# Substitutions in a nanobody against an antibiotic biosynthesis monooxygenase family protein

The target was an antibiotic biosynthesis monooxygenase family protein from Actinomycetes.

Target sequence: MLVDGGWSAGPAEPRFPEADDGGNMITEIVTMDVRLGAEEAFSSAFGEVCGLLLVSVGCRSVKLVRGVEDPSRFVAIVEWDSVESSVKNFVDTVRYMAFAARLMPYFVQDPLVEHFDDQLA

Starting nanobody, numbered sequentially rather than by an antibody scheme: QVQLVESGGGLAKPGGSLRLSCVATGTIENVLNKGWYRQAPGKDRELVAEISTDGDTFYADSVKGRFTISRDDAKNAVYLQMSDLKSEDTAVYYCNIRTLPSPPPPFRSDRYWGQGTRVTVSS

A model of the two together, with the target as the first chain:
């Protein structure tokens, strides 16, 4: 069960209702442990391919943050219309394969991917 | 099934060189990276070197400047040139290939491991 604590990215733009699914968004949290010494290269690579994610139907925003306590830990915070849209419109596409192939060599182990309902909406 | 066969290990003196080879049998799809891990007695397995399909290389700090990873895609092979060997390099060296399954679970990978080749560096 999701815990309270939804995020949003892109504070420079106002939010808009994007889908008629009962008003709920899904926050996807991807926790990534990057190989020591490759943190800057990883950030650059993410910037190169984040467009593949952002063009996906149902993807509203992406934010990449870096751990203060552990600077080799990164978190991607992705807002989706639904888990279903993330699967149908990204994971099941060739864009996901390209995105994953560029980024996954940087990871010490597979990322943890979790989904959360917005409890305050 | 897929097998990874390592060779080239053995005994070396400090300052010496060895070249490890790993050849994969069978077909492996969606390769992310290939490389070498090592495990000394009583220690955890650790990364030595990896090369991604895009050609990016990753080395442990302890081997940078001394070891070089390369690959030959036509031979389904990955190599580790080890130079300026030190007693700390004594370990069993394991070939590893990491793949992205298709269709995925998102961001899950599979790893194939060889049985290992022993490198001993001593006077």
């Amino acid at each position: 069960m999701l815990v309270d604590g939804g995020w949003s990215a892109g504070p420079a733009e106002p939010r808009f209702p994007e889908a008629d699914d009962g008003g709920n968004m899904i926050t996807e949290i991807v926790t990534m442990d990057v190989r020591l010494g490759a943190e800057e290269a990883f950030s650059s690579a993410f910037g190169e391919v984040c467009g593949l994610l952002l063009v996906s139907v149902g993807c509203r925003s992406v934010k990449l943050v870096r751990g203060v306590e552990d600077p080799s830990r990164f978190v991607a915070i992705v807002e989706w219309d639904s888990v279903e849209s993330s699967v149908k419109n990204f994971v099941d596409t060739v864009r996901y394969m390209a995105f994953a192939a560029r980024l996954m060599p940087y990871f010490v182990q597979d990322p943890l991917v979790e989904h959360f309902d917005d409890q305050l909406a | 099934q897929v097998q990874l066969v390592e060779s080239g290990g053995g005994l070396a003196k400090p300052g010496g060189s060895l070249r490890l080879s790993c050849v994969a049998t069978g077909t492996i799809e969606n390769v992310l990276n290939k490389g070498w891990y090592r495990q000394a007695p009583g220690k955890d397995r650790e990364l030595v070197a990896e090369i991604s399909t895009d050609g990016d290389t990753f080395y442990a700090d302890s081997v940078k400047g001394r070891f070089t990873i390369s690959r030959d895609d036509a031979k389904n092979a990955v190599y580790l040139q080890m130079s300026d060997l030190k007693s700390e390099d004594t370990a069993v060296y394991y070939c590893n290939i990491r793949t992205l399954p298709s269709p995925p679970p998102p961001f899950r990978s599979d790893r194939y491991w060889g049985q290992g080749t022993r490198v001993t560096v001593s006077s």

All structures and outcomes here are computed predictions of the interface, not laboratory measurements.

## Variant 1: E50V

The starting nanobody served as the reference, the best design so far. Its Glu50, in CDR2, formed a salt bridge with Arg35 in a target loop. Valine there made the modelled interaction much weaker, leaving no reliable pose. Binder Arg98 and Arg111 also lay near Arg35, so the glutamate probably offset a cluster of positive charge.

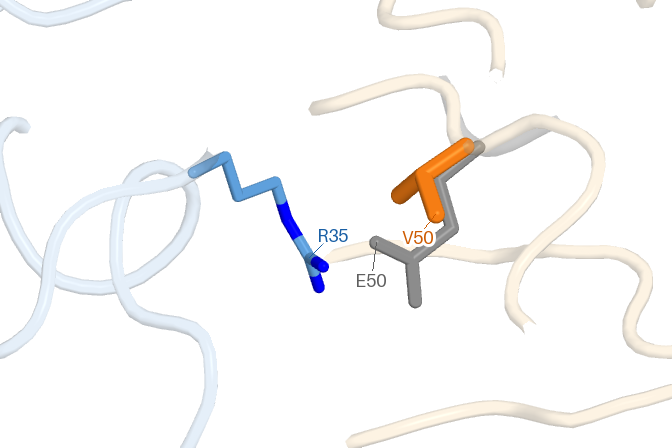
E50V overlaid on the reference pose beside target Arg35, with the old side chain gray, the new one orange and the target blue. Only one of the repeated predictions is pictured each time, with dashes for its possible hydrogen bonds; the text follows the consensus of the predictions, so the two can differ.

## Variant 2: P106I

Pro106 in CDR3 rested on Val91 of a target helix. Isoleucine was predicted to destabilize the complex, although it reached target Tyr96 and Val113 as well as Val91. Proline's rigidity may have mattered more than extra packing.

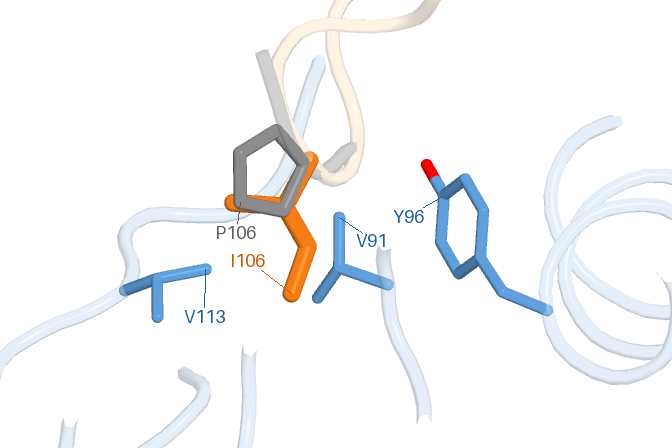
P106I with target Val91, Tyr96 and Val113.

## Variant 3: P104V and P106Y

These CDR3 prolines, Pro104 and Pro106, lay against target Tyr96 and Val91, respectively. With both replaced, the modelled interaction got weaker. Tyrosine hydrogen-bonded to target Ser86 and packed against Val87, Val91, Val113 and His115, but valine found no lasting partner. Binder Leu100 also lost target Ala100, suggesting a shifted loop, though neither substitution could be blamed alone.

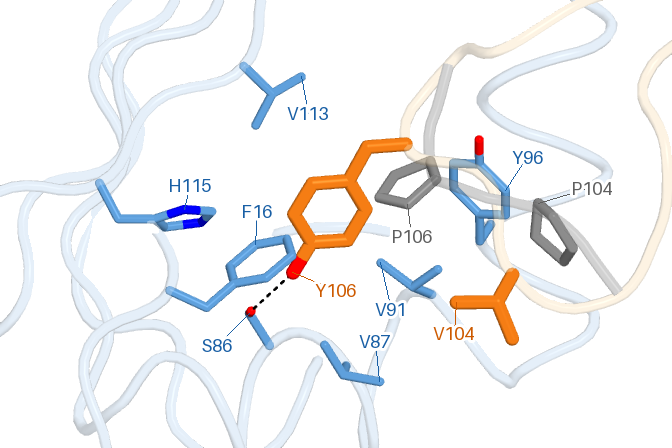
P104V and P106Y with target Ser86, Val87, Val91, Tyr96, Val113 and His115.

## Variant 4: L32Y and F107L

Leu32 in CDR1 touched the target's helical Ala101 and Met104. Phe107 in CDR3 nestled among target Tyr96, Phe99, Ala100, Met104, Pro111 and Val113. The pair of substitutions was predicted to destabilize the complex severely, and no dependable pose emerged. Tyrosine may have crowded the helix, or leucine may have underfilled the hydrophobic pocket.

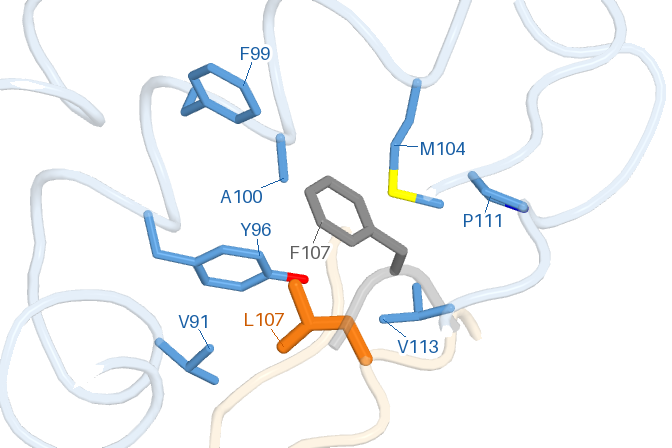
F107L overlaid on the reference pose amid target Tyr96, Phe99, Ala100, Met104, Pro111 and Val113.

## Variant 5: P106F

Here binder Pro106, the neighbor of target Val91, became phenylalanine. The modelled interaction grew far weaker, and the nanobody could not be placed with confidence. Every replacement of this proline had fared worse, consistent with its ring holding CDR3 in shape.

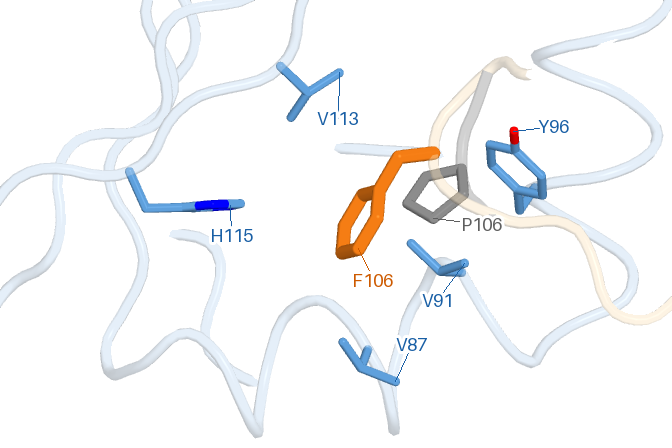
P106F with target Val87, Val91, Tyr96, Val113 and His115.

## Variant 6: N33F and L100M

Asn33 in CDR1 only grazed target Arg35 and Pro105, while Leu100 in CDR3 packed against the target's helical Met97 and Ala100. Changing both was predicted to destabilize the complex greatly. With the pose uncertain, the cause could have been phenylalanine's bulk, methionine's flexibility or both.

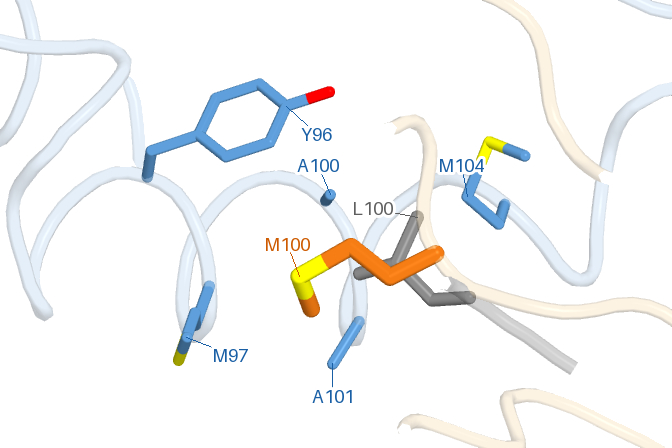
L100M with target Tyr96, Met97, Ala100, Ala101 and Met104.

## Variant 7: N30A and R111K

Asn30 in CDR1 brushed target Met97, and Arg111 in CDR3 sat near the like-charged target Arg35. The modelled interaction became much weaker, with no trustworthy pose. The original contacts did not explain so large a loss, especially as lysine preserved the charge.

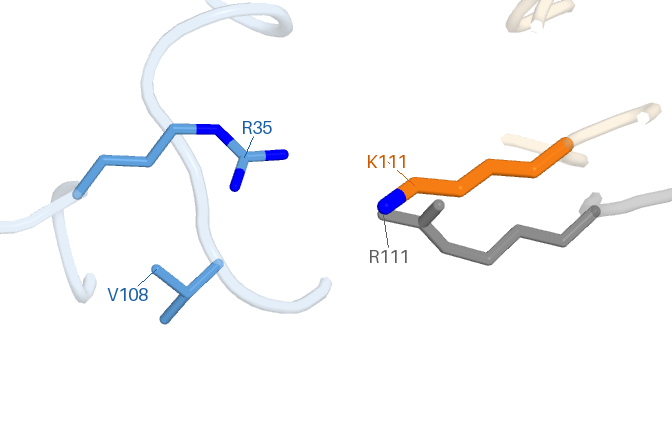
R111K with target Arg35 and Val108.

## Variant 8: D54R

Asp54 in CDR2 made only glancing contact with the target's helical Ala101 and Arg102. Arginine was predicted to stabilize the complex, and this variant became the reference. It packed against Arg102 despite their shared charge, while framework Tyr37 gained a hydrogen bond to target Arg35. Arginines can stack their flat guanidinium groups, which may have outweighed the repulsion.

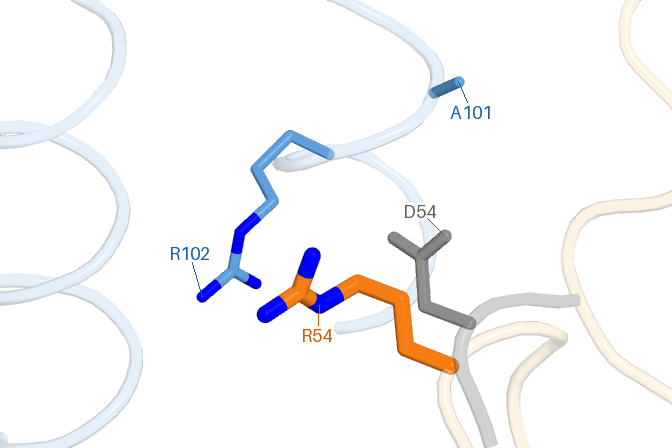
D54R with target Ala101 and Arg102.

## Variant 9: S52T

Ser52 in CDR2 lay against target Pro105. Threonine left the modelled interaction essentially unchanged and was not kept. It retained that contact while binder Phe58 lost its own with Pro105, so the added methyl group perhaps just traded one contact for another.

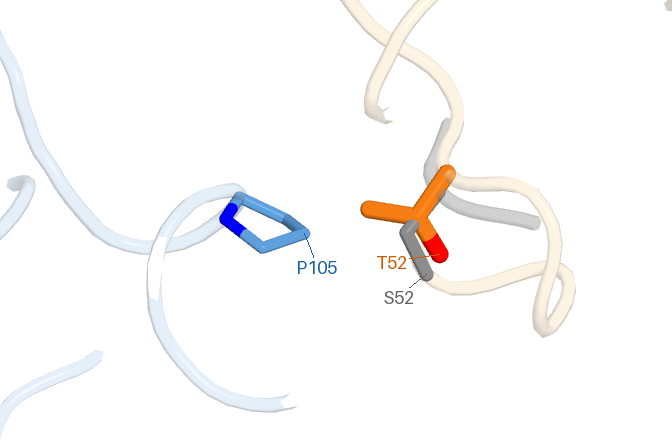
S52T with target Pro105.

## Variant 10: N33S

In the current reference, binder Asn33 packed against target Pro105 and hydrogen-bonded to its backbone. Serine was predicted to destabilize the complex sharply. It made no persistent contact, and binder Tyr37 lost its bond to target Arg35. Serine was probably too short to reach the backbone as the amide had.

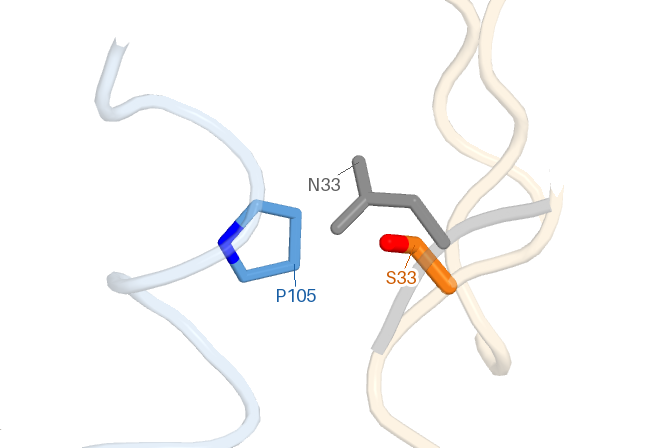
N33S with target Pro105.

## Variant 11: L32F

Binder Leu32 now sat against target Ala101, Met104 and Pro105. With phenylalanine, the modelled interaction was far weaker and the pose unreliable. Together with the earlier tyrosine variant, this suggested that the helix surface accommodated leucine better than an aromatic ring.

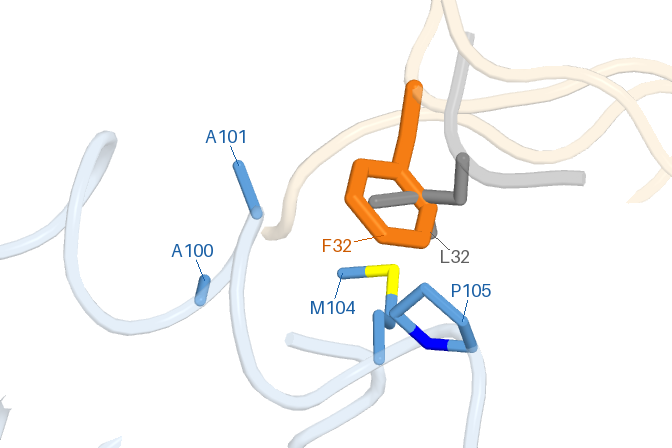
L32F with target Ala100, Ala101, Met104 and Pro105.

## Variant 12: N30F and R54W

Binder Asn30 skimmed target Met97, and Arg54 leaned on target Arg102. Installing two aromatic residues was predicted to destabilize the complex. Phenylalanine packed against Met97 and tryptophan against Ala101 and Arg102, but framework Tyr37 and Leu47 both lost target Arg35. The added bulk may have tilted the nanobody away from that loop.

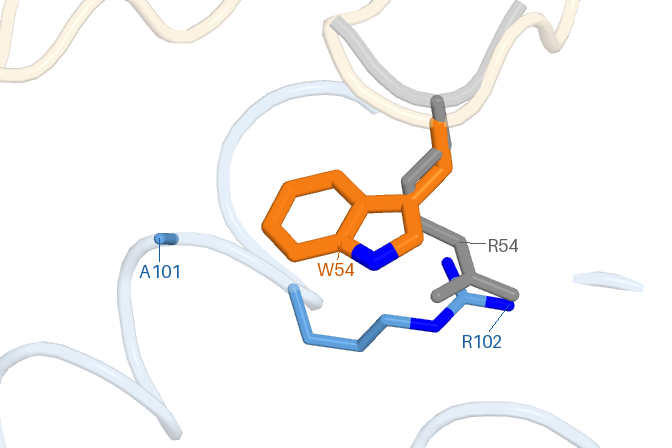
R54W with target Ala101 and Arg102.

## Variant 13: D56E and P105I

Asp56 in CDR2, originally salt-bridged to target Arg102, now scarcely reached it or target Tyr106. Pro105 in CDR3 hardly met target Tyr96. The modelled interaction got stronger, and both substitutions entered the reference.

Glu56 formed a salt bridge with Arg102 and a hydrogen bond with Tyr106, plausibly through its longer reach. Ile105 made a backbone hydrogen bond to Tyr96, perhaps using the amide hydrogen that proline lacks. Binder Pro104 also gained target Val91 and Met97, though some contacts elsewhere disappeared. Neither substitution was tested alone.

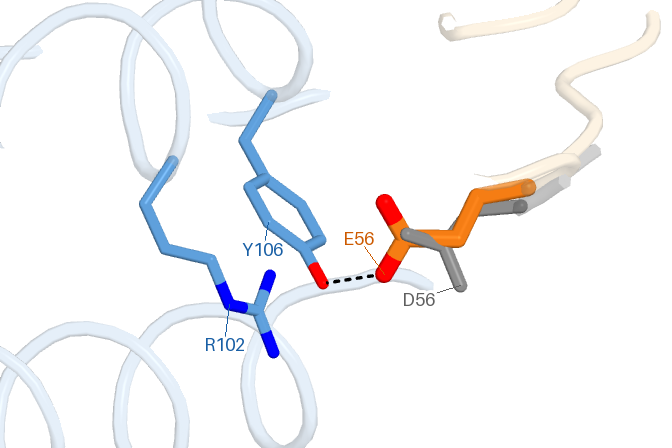
D56E with target Arg102 and Tyr106.

## Variant 14: E29P

Glu29 in CDR1 had no consistent target partner. Proline was predicted neither to stabilize nor to destabilize the complex, and the reference stood. It too stayed clear of the target, which probably explained the tolerance.

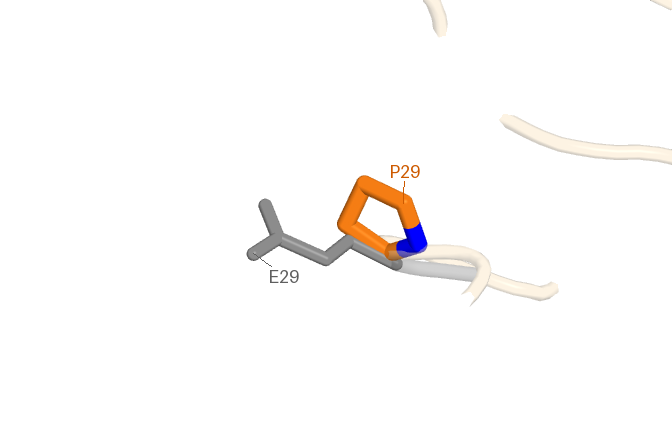
E29P, with no target residue close enough to draw.

## Variant 15: S102D and D110V

Neither Ser102 nor Asp110 in the binder's CDR3 held a stable contact with the target. The modelled interaction stayed about the same, so the pair was not adopted. Both new side chains remained uninvolved, and contacts gained elsewhere, including binder Tyr37 with target Arg35, brought no evident benefit.

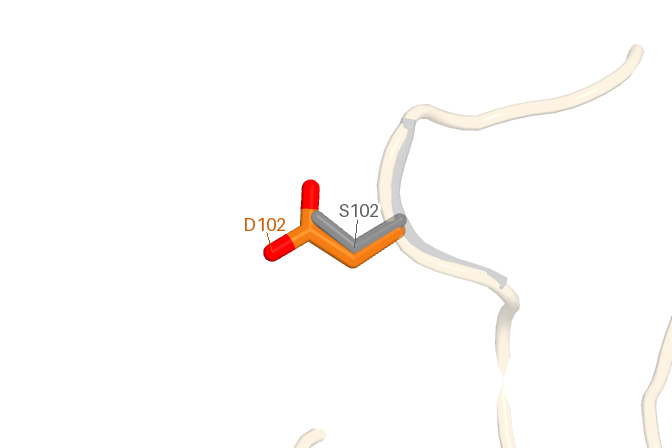
S102D, with no target residue close enough to draw.

## Variant 16: S52T

Binder Ser52, still against target Pro105, was changed to threonine in the updated reference. Predicted stability again held level, and serine stayed. Threonine kept the contact and binder Leu32 and Leu100 gained packing, but Phe58 lost target Pro105 and Glu56 lost its salt bridge. These shifts may have canceled out.

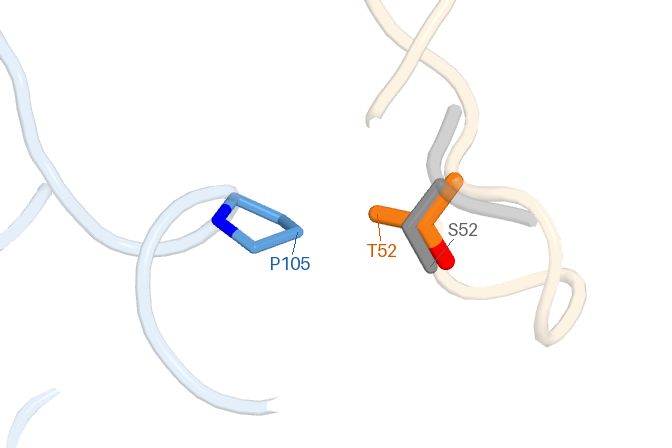
S52T with target Pro105.

## The resulting design

The best design was variant 13, carrying D54R, D56E and P105I. Its modelled interaction was much stronger than the starting nanobody's, and its interface was confidently predicted.

Final sequence: QVQLVESGGGLAKPGGSLRLSCVATGTIENVLNKGWYRQAPGKDRELVAEISTRGETFYADSVKGRFTISRDDAKNAVYLQMSDLKSEDTAVYYCNIRTLPSPPIPFRSDRYWGQGTRVTVSS

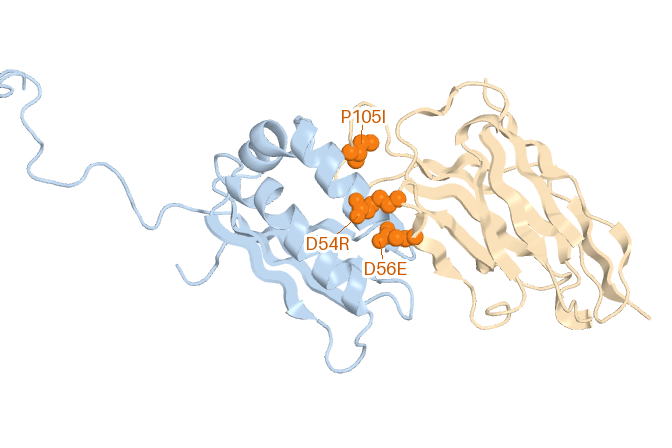
The whole final complex, with the target pale blue, the binder pale orange and side chains that differ from the start as orange spheres.

## What this target wants from a binder

The predictions favored hydrophobic packing along the target helix around Met97 to Met104, supplied by binder Leu32 and Leu100. Binder Phe107 filled the adjoining pocket, while Pro104 and Pro106 lay against target Val91. Of these, only Leu32 and Pro106 were tested singly.

Around that core, the models favored an acid at binder position 50 facing target Arg35, and asparagine at 33. Arginine at 54 suited target Arg102, as did glutamate at 56 in combination with isoleucine at 105. Binder Phe58 covered target Pro105 and Tyr106, and Arg98 and Ser109 engaged target Asp110, though these three were never varied.

The predictions argued against aromatics at binder position 32, shortening Asn33, neutralizing Glu50 and replacing Pro106. Substitutions at positions without target contact changed little, and extra contacts alone did not ensure a stronger modelled interaction.